A phenylalanine on a helix, with a valine and a methionine nearby, forms a greasy patch on the target, an SCP domain-containing protein from rosids. Acidic side chains and a short strand lie alongside it. The binder is a nanobody, numbered sequentially along its chain rather than by an antibody scheme.

Target sequence: MDNSIGPYGENLAEGYGQMDVVDVVKFWASEKPHYDYKSNSCVDDECLHYTQIVWSTSVHVGCGRIKCENGWLFVICSYDPPGNIEGQRPYQKKIQ

Starting nanobody: QVQLQESGGGLVQAGGSLRLSCAASGTIGRIFAMGWYRQAPGKEREFVATIYWNGKTNYADSVKGRFTISRDNAKNTVYLQMNSLKPEDTAVYYCAVQTLRRLERFYWGQGTQVTVSS

The predicted pose of the binder on its target:
Amino acid sequence: MDNSIGPYGENLAEGYGQMDVVDVVKFWASEKPHYDYKSNSCVDDECLHYTQIVWSTSVHVGCGRIKCENGWLFVICSYDPPGNIEGQRPYQKKIQ
Amino acid sequence: QVQLQESGGGLVQAGGSLRLSCAASGTIGRIFAMGWYRQAPGKEREFVATIYWNGKTNYADSVKGRFTISRDNAKNTVYLQMNSLKPEDTAVYYCAVQTLRRLERFYWGQGTQVTVSS
Repeated sequence: MDNSIGPYGENLAEGYGQMDVVDVVKFWASEKPHYDYKSNSCVDDECLHYTQIVWSTSVHVGCGRIKCENGWLFVICSYDPPGNIEGQRPYQKKIQ
Repeated sequence: QVQLQESGGGLVQAGGSLRLSCAASGTIGRIFAMGWYRQAPGKEREFVATIYWNGKTNYADSVKGRFTISRDNAKNTVYLQMNSLKPEDTAVYYCAVQTLRRLERFYWGQGTQVTVSS
């Protein structure tokens, strides 16, 4: 299934059987501890689903679940404007 | 590579109990959900129970109140306590692990037979 559409940012998950959009989004967001702001990088595991979720300039999101044959599922969330732009941070931290 | 090892199946009288275990080994990463599916001869594989990374559980209607899923996160092991077993629970039970990674998304166990005699 094609998970890439137009000018939107995307988070995509493939799974089987019991997979709800809300649970998938929460799982993506739980990547937060793996994002290191200082280095603007992921550490110890992936984090780019989280960084897209919190991307400060992405102000619209739409999510869907697509059932395919044989019990497979795709969950896609599209973000507009797209985030995860190379060289940019998802947000700015306060100056300490 | 991820490997799943089920155990705990067997033959039991109706009304009895069994506890299934499934241990995940290998390099697996973050696990979204661990769960159980079952397949009786001549039927499609069907959902039984799932436990998510945050502890949330979900059960098929046919097993609610009789089966309990639990997880030991330190051991990457999921358990299915099956009480009040009925002949219609007879099936091969498969452990399933989902990571939701695009290329490493879903793993099945080899299955363990559960037979409930009337």

All structures and binding outcomes here are computational estimates, and none has been measured. Each mutant is compared with the parent sequence, the best design up to that point. Substitutions always refer to the nanobody.

Q: Nanobody Tyr52, in CDR2, only grazes target Gln18 and Asp23. What does Y52F do?

A: Predicted affinity is much higher, and this mutant becomes the parent sequence. Phe52 still only grazes those residues, but nanobody Thr50 now rests against target Gln18. Removing the hydroxyl may let CDR2 settle better, though the contacts hardly explain so large a gain.

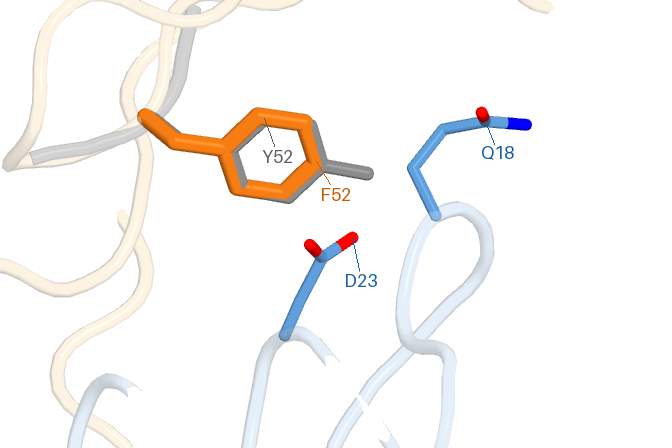
Y52F beside target Gln18 and Asp23, with the old side chain gray, the new one orange and target residues blue. Throughout, dashed lines are the polar contacts of just the one model drawn; a bond that most other predictions lack is treated as absent in the text.

Q: In CDR1, Arg30 lies against target Phe27 and Ser30, hydrogen bonding to the former's backbone and to the latter. Thr50 meets target Gln18. In CDR3, Leu100 covers target Ala13, Val24 and Phe27, while Arg102 has no lasting partner. How does R30K/T50V/L100S/R102K fare?

A: Predicted affinity is far lower, and the nanobody cannot be placed reliably. Serine would leave greasy surface uncovered, and lysine offers fewer hydrogen bonds than arginine, but no one substitution can be blamed.

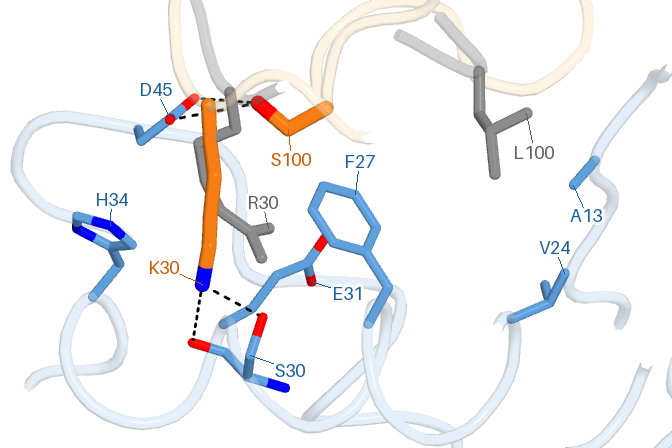
R30K and L100S with target Ala13, Val24, Phe27 and Ser30.

Q: Trp53 in CDR2 lies across target Asp23, Lys26 and Phe27. Nanobody Lys56 and Arg105 form salt bridges with target Asp23 and Glu14, respectively, and Arg30 holds target Phe27 and Ser30. What follows from R30Y/W53H/K56R/R105T?

A: The mutant has much lower predicted affinity and no dependable binding mode. Several contacts along the target helix change together, which may be more than it tolerates.

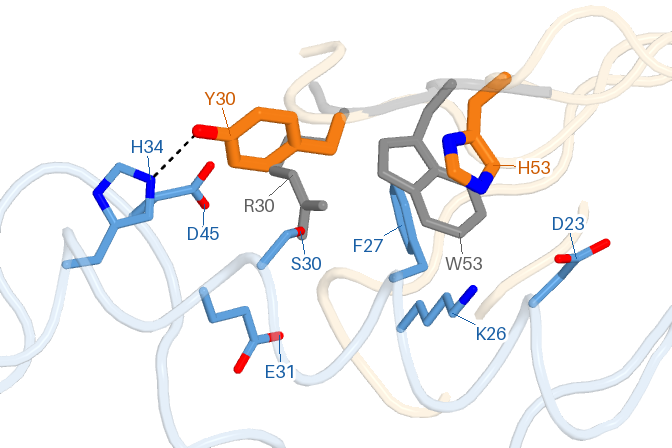
R30Y and W53H with target Asp23, Lys26, Phe27 and Ser30.

Q: Phe32 in CDR1 nestles among target Met19, Asp23, Val24 and Phe27. What is the effect of F32Y?

A: Predicted affinity is much lower. Tyr32 keeps the other partners but loses target Met19. This largely nonpolar hollow probably has little room for a hydroxyl and cannot repay the cost of stripping water from it.

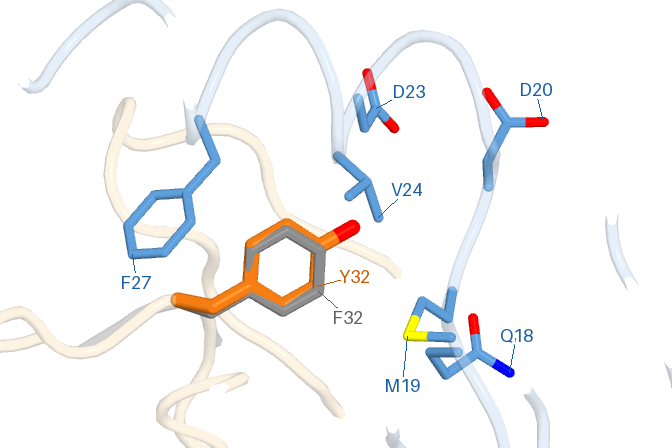
F32Y among target Met19, Asp23, Val24 and Phe27.

Q: And F32Q, which replaces the ring in that hollow with an amide?

A: Again predicted affinity is far lower, this time without a trustworthy structure. A flexible, polar glutamine is likely a poor substitute for a flat hydrophobic ring.

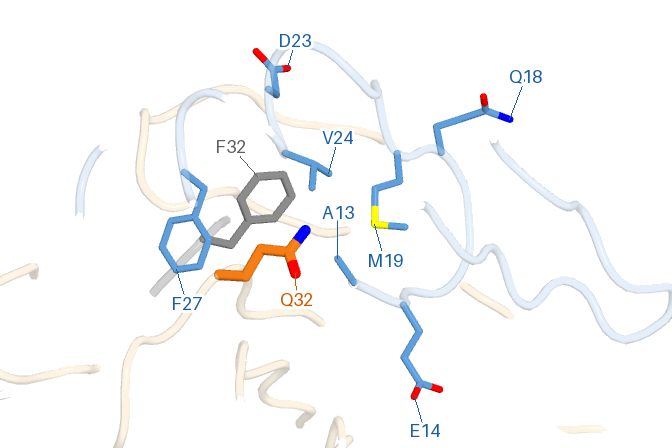
F32Q with target Met19, Asp23, Val24 and Phe27.

Q: Nanobody Gly29 has no regular partner, Phe52 grazes target Gln18 and Asp23, and Trp53 spans the target helix. Gln98 in CDR3 touches target Gly15 and hydrogen bonds to the backbone of target Tyr16. What does G29S/F52N/W53F/Q98D give?

A: It gives much lower predicted affinity, despite new polar contacts. Ser29 hydrogen bonds to target Asp45, Asn52 and Asn54 to target Asp23, and Arg30 pairs with target Glu31 and Asp45. Phe53 keeps the tryptophan's partners. However, Asp98 loses the backbone bond, Phe32 leaves target Met19, and Thr50 leaves target Gln18. Exposed polar bonds may not compensate for a looser fit.

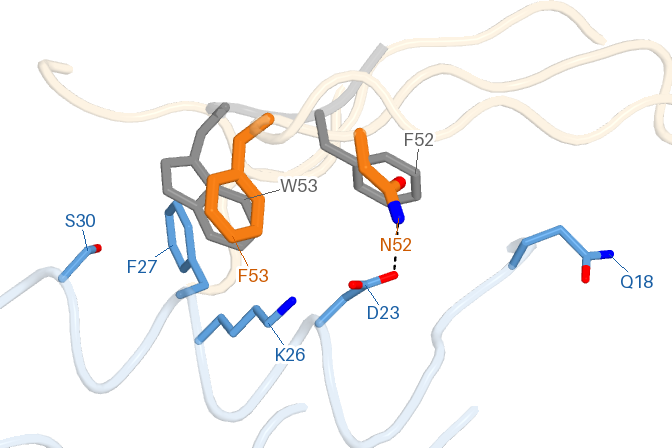
W53F and F52N with target Gln18, Asp23, Lys26 and Phe27.

Q: Nanobody Leu100 sits against target Ala13, Val24 and Phe27. How does L100R compare?

A: Predicted affinity is far lower, with no credible placement on the target. Although acids lie nearby, the immediate surroundings are nonpolar and probably resist a buried charge.

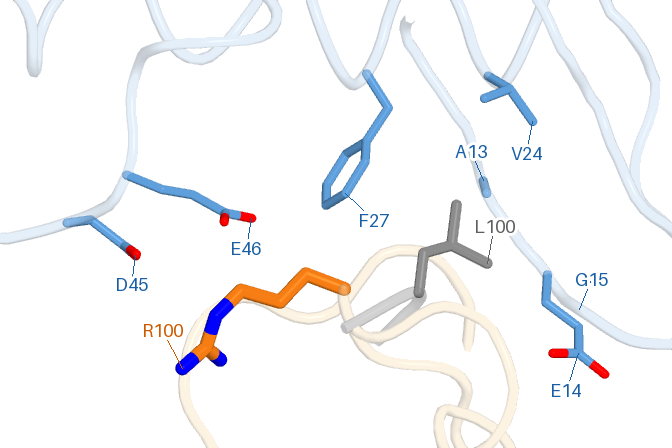
L100R, laid onto the parent's pose, with target Ala13, Val24 and Phe27.

Q: Thr99 in CDR3 only brushes target Phe27. What happens with T99N?

A: Predicted affinity is lower. Asn99 makes the same faint contact, so the interface offers no explanation. Threonine's branched side chain may help shape the loop.

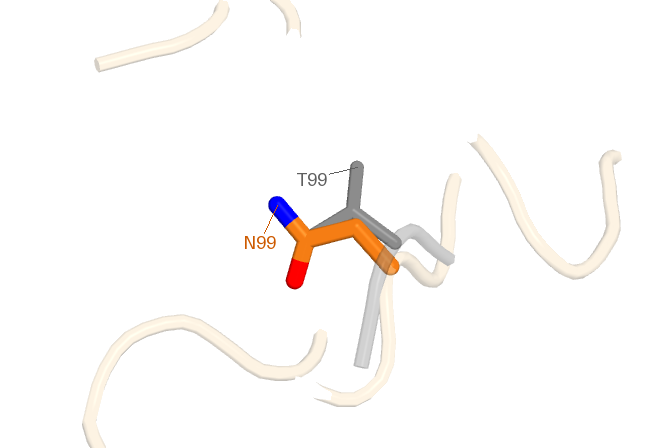
T99N, with no target residue close enough to be drawn.

Q: Back at nanobody Phe32, between target Met19, Asp23, Val24 and Phe27, what does F32I do?

A: The result is much lower predicted affinity and an uncertain binding mode. Isoleucine is hydrophobic too, so the hollow seems to need phenylalanine's size and shape as well.

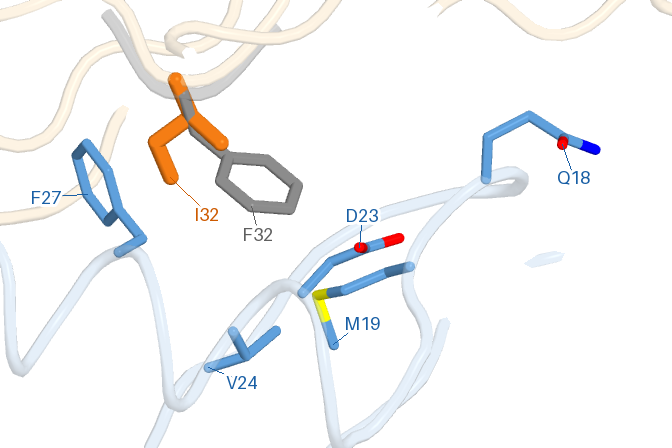
F32I, laid onto the parent's pose, among target Met19, Asp23, Val24 and Phe27.

Q: Nanobody Arg30 lies along target Phe27 and Ser30 and hydrogen bonds to both. What comes of R30G?

A: Predicted affinity is far lower. Gly30 scarcely reaches target Phe27, the hydrogen bonds vanish, and nanobody Phe106 loses target Trp72. Arginine probably anchors this edge through both its long stem and its polar tip.

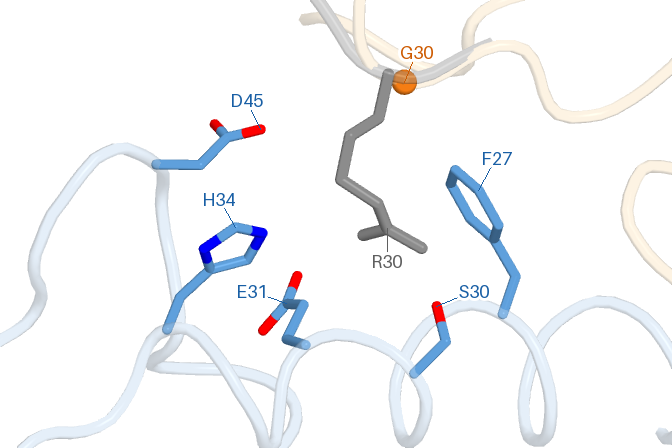
R30G with target Phe27, Ser30, Glu31 and Asp45.

Q: Asn58 in CDR2 hydrogen bonds to target Gln18. In CDR3, Leu100 covers the greasy patch, Arg105 pairs with target Glu14, and Phe106 leans on target Tyr16 and Trp72. How does N58Y/L100S/R105S/F106W perform?

A: Its predicted affinity is much lower, and no reliable complex emerges. The causes cannot be separated, though every polar replacement of Leu100 so far has accompanied a large loss.

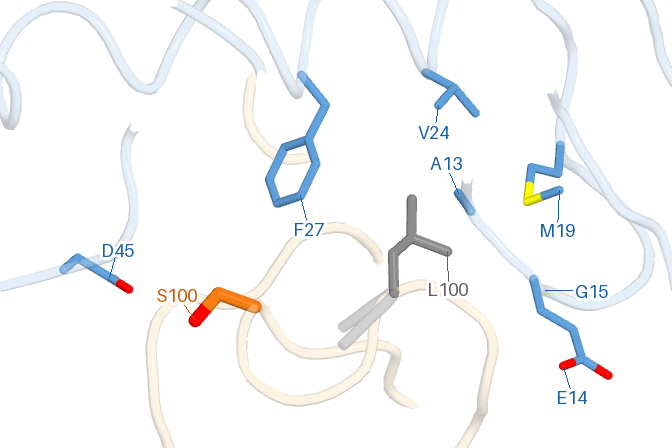
L100S, laid onto the parent's pose, with target Ala13, Met19, Val24 and Phe27.

Q: Nanobody Phe52 skims target Gln18 and Asp23, Trp53 spans the helix, Gln98 holds the backbone of target Tyr16, and Leu103 has no steady partner. What about F52N/W53F/Q98D/L103E?

A: Predicted affinity is far lower. Asn52 and Asn54 again bond to target Asp23, and Arg30 to target Glu31 and Asp45. Phe53 keeps its contacts and Glu103 finds none. The backbone bond at 98 goes, as do the contacts of Phe47 and Thr50 with target Gln18 and the Arg105 salt bridge. Added negative charge may suit this acidic site poorly.

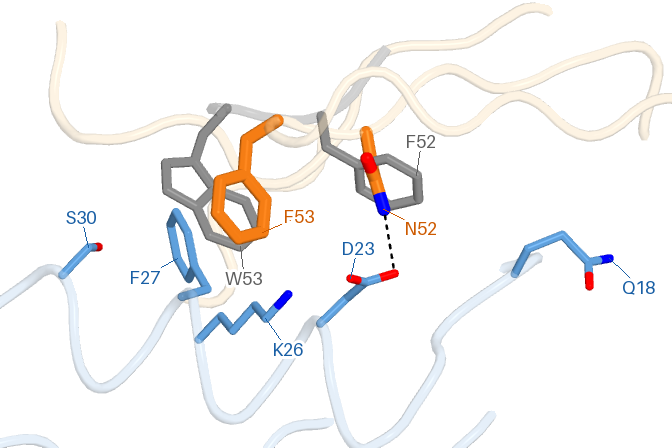
W53F and F52N near target Gln18, Asp23, Lys26 and Phe27.

Q: Nanobody Gly29 and Thr57 make no lasting contact, Trp53 touches target Asp23, Lys26 and Phe27, and Arg105 pairs with target Glu14. What does G29S/W53F/T57I/R105A bring?

A: Predicted affinity is higher, and all these substitutions pass into the new parent sequence. Ser29 and Ile57 stay clear of the target, and Ala105 gives up the salt bridge. Phe53 keeps target Lys26 and Phe27, while Phe52 takes over against target Asp23. Arg30 lies less closely on target Ser30, but Arg101 gains a salt bridge to target Glu46. A small reseating may explain the gain, which cannot be assigned to one substitution.

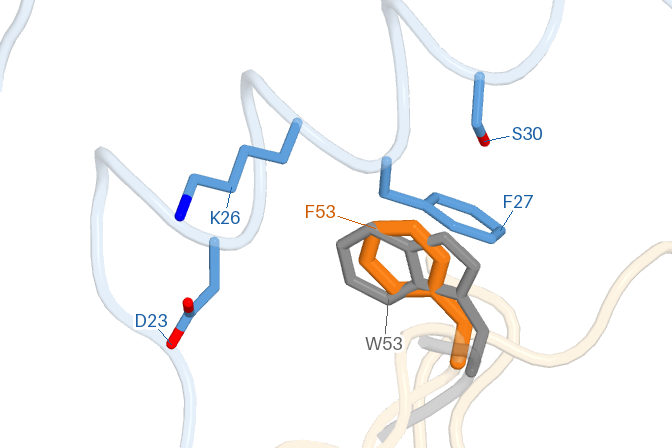
W53F with target Asp23, Lys26, Phe27 and Ser30.

Q: In this parent, Phe32 still meets target Met19, Asp23, Val24 and Phe27. How does F32Y fare here?

A: Once more, predicted affinity is much lower. Tyr32 loses target Met19, Thr50 loses target Gln18, and Phe52 loses target Asp23, suggesting that the hydroxyl also displaces neighboring CDR2.

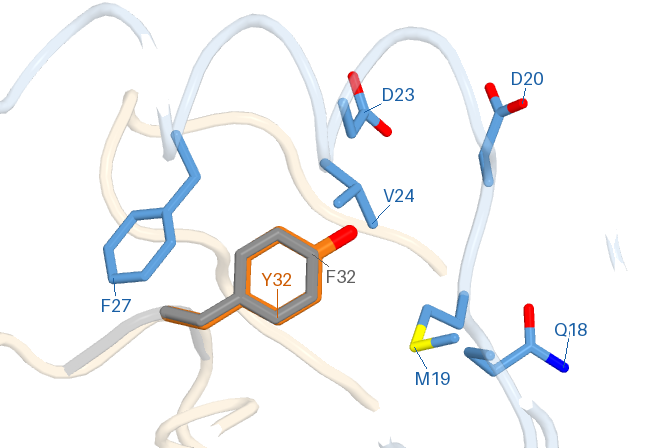
F32Y with target Gln18, Met19, Asp23, Val24 and Phe27.

Q: Nanobody Phe52 now rests against target Gln18 and Asp23. What does F52W do?

A: Predicted affinity is far lower. Trp52 keeps only target Gln18. Thr50 loses that residue, Lys56 sits less snugly on target Asp23, and Arg101 loses its bridge to target Glu46. Like tyrosine, tryptophan may be too bulky here.

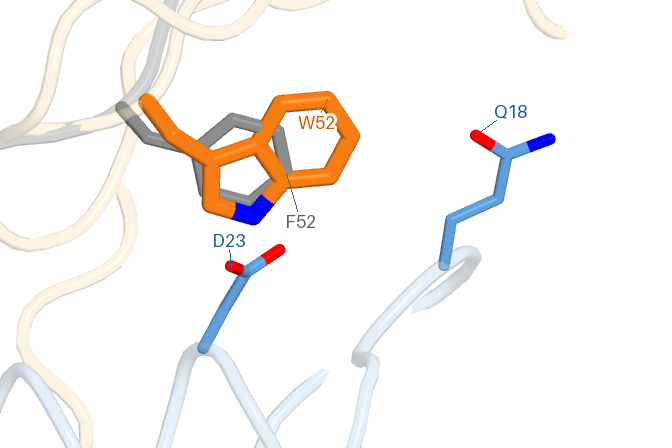
F52W beside target Gln18 and Asp23.

Q: Nanobody Ala105 hardly reaches target Glu14. What is the effect of A105K?

A: Predicted affinity is about the same, and the parent sequence stays. Lys105 forms a salt bridge with target Glu14 and touches target Trp72. The pairing may merely offset the cost of desolvating and immobilizing the lysine.

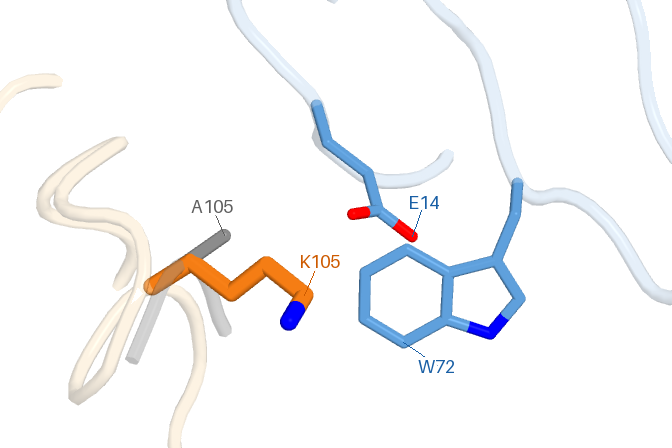
A105K with target Glu14 and Trp72.

Q: Nanobody Phe53 contacts target Lys26 and Phe27, Gln98 holds target Gly15 and Tyr16, Leu103 has no partner, and Ala105 grazes target Glu14. What results from F53W/Q98N/L103G/A105R?

A: The mutant has lower predicted affinity. Trp53 regains target Asp23, Arg105 touches target Trp72, and Gly103 brushes target Glu14. The shorter Asn98 misses the backbone of target Tyr16, a plausible cause that this mutant does not isolate.

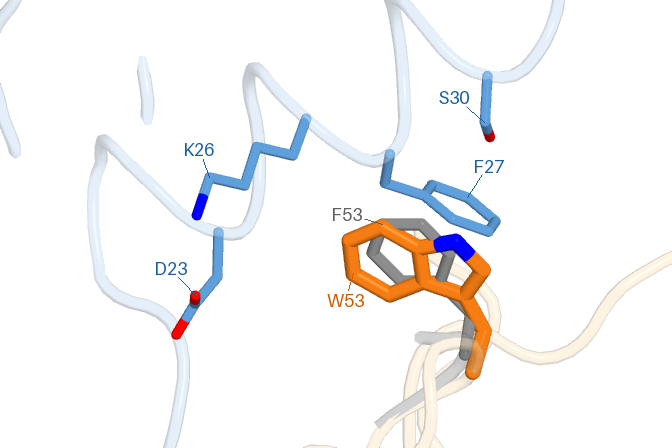
F53W with target Asp23, Lys26, Phe27 and Ser30.

Q: Nanobody Arg30 engages target Phe27 and Ser30, Phe32 fills the hollow, Phe52 meets target Gln18 and Asp23, and Gln98 bonds to target Tyr16. How does R30Q/F32R/F52R/Q98F compare?

A: Predicted affinity is much lower, and the placement is unreliable. Charges replace closely fitted rings, and Phe98 has no side-chain hydrogen bond to offer, so several disruptions probably combine.

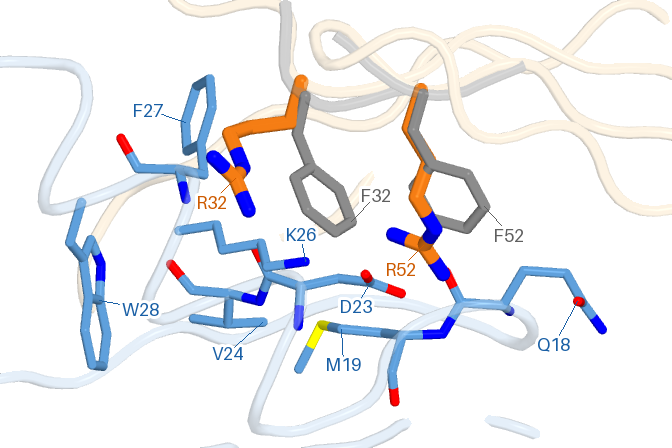
F32R and F52R, laid onto the parent's pose, with target Gln18, Met19, Asp23, Val24 and Phe27.

The best design overall carries G29S/Y52F/W53F/T57I/R105A. Its interface is confidently modelled, and its predicted affinity is much higher than that of the starting nanobody.

Final sequence: QVQLQESGGGLVQAGGSLRLSCAASGTISRIFAMGWYRQAPGKEREFVATIFFNGKINYADSVKGRFTISRDNAKNTVYLQMNSLKPEDTAVYYCAVQTLRRLEAFYWGQGTQVTVSS

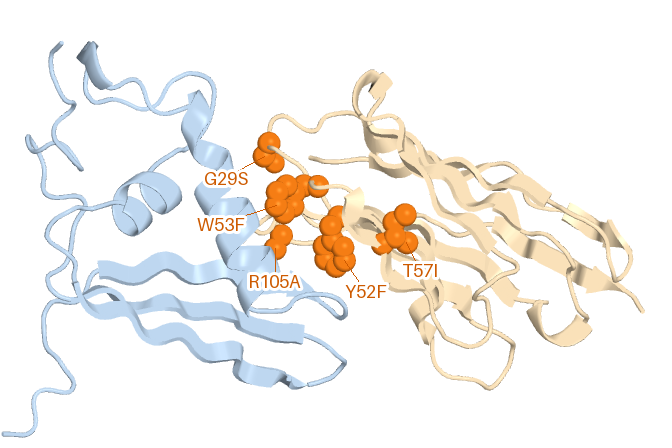
The final complex, with the target pale blue, the nanobody pale orange and side chains that differ from the start as orange spheres.

The predictions favor a close hydrophobic fit over target Met19, Val24 and Phe27, supplied by nanobody Phe32 and Leu100. They prefer phenylalanine to larger rings at nanobody position 52 and accept either phenylalanine or tryptophan at 53. Nanobody Arg30 secures target Phe27 and Ser30, while Gln98 appears to have the length needed to reach the backbone of target Tyr16. Around this core, the best design sets Tyr37, Phe106 and Trp108 against target Tyr16, and pairs Lys56 with target Asp23 and Arg101 with target Asp45 and Glu46, though these are not tested singly. A positive charge at nanobody position 105 is optional.

The predictions argue against replacing Phe32, putting a charge at 100, stripping the side chain from 30, swapping Thr99 for asparagine, or trading snug packing for extra polar contacts at the rim.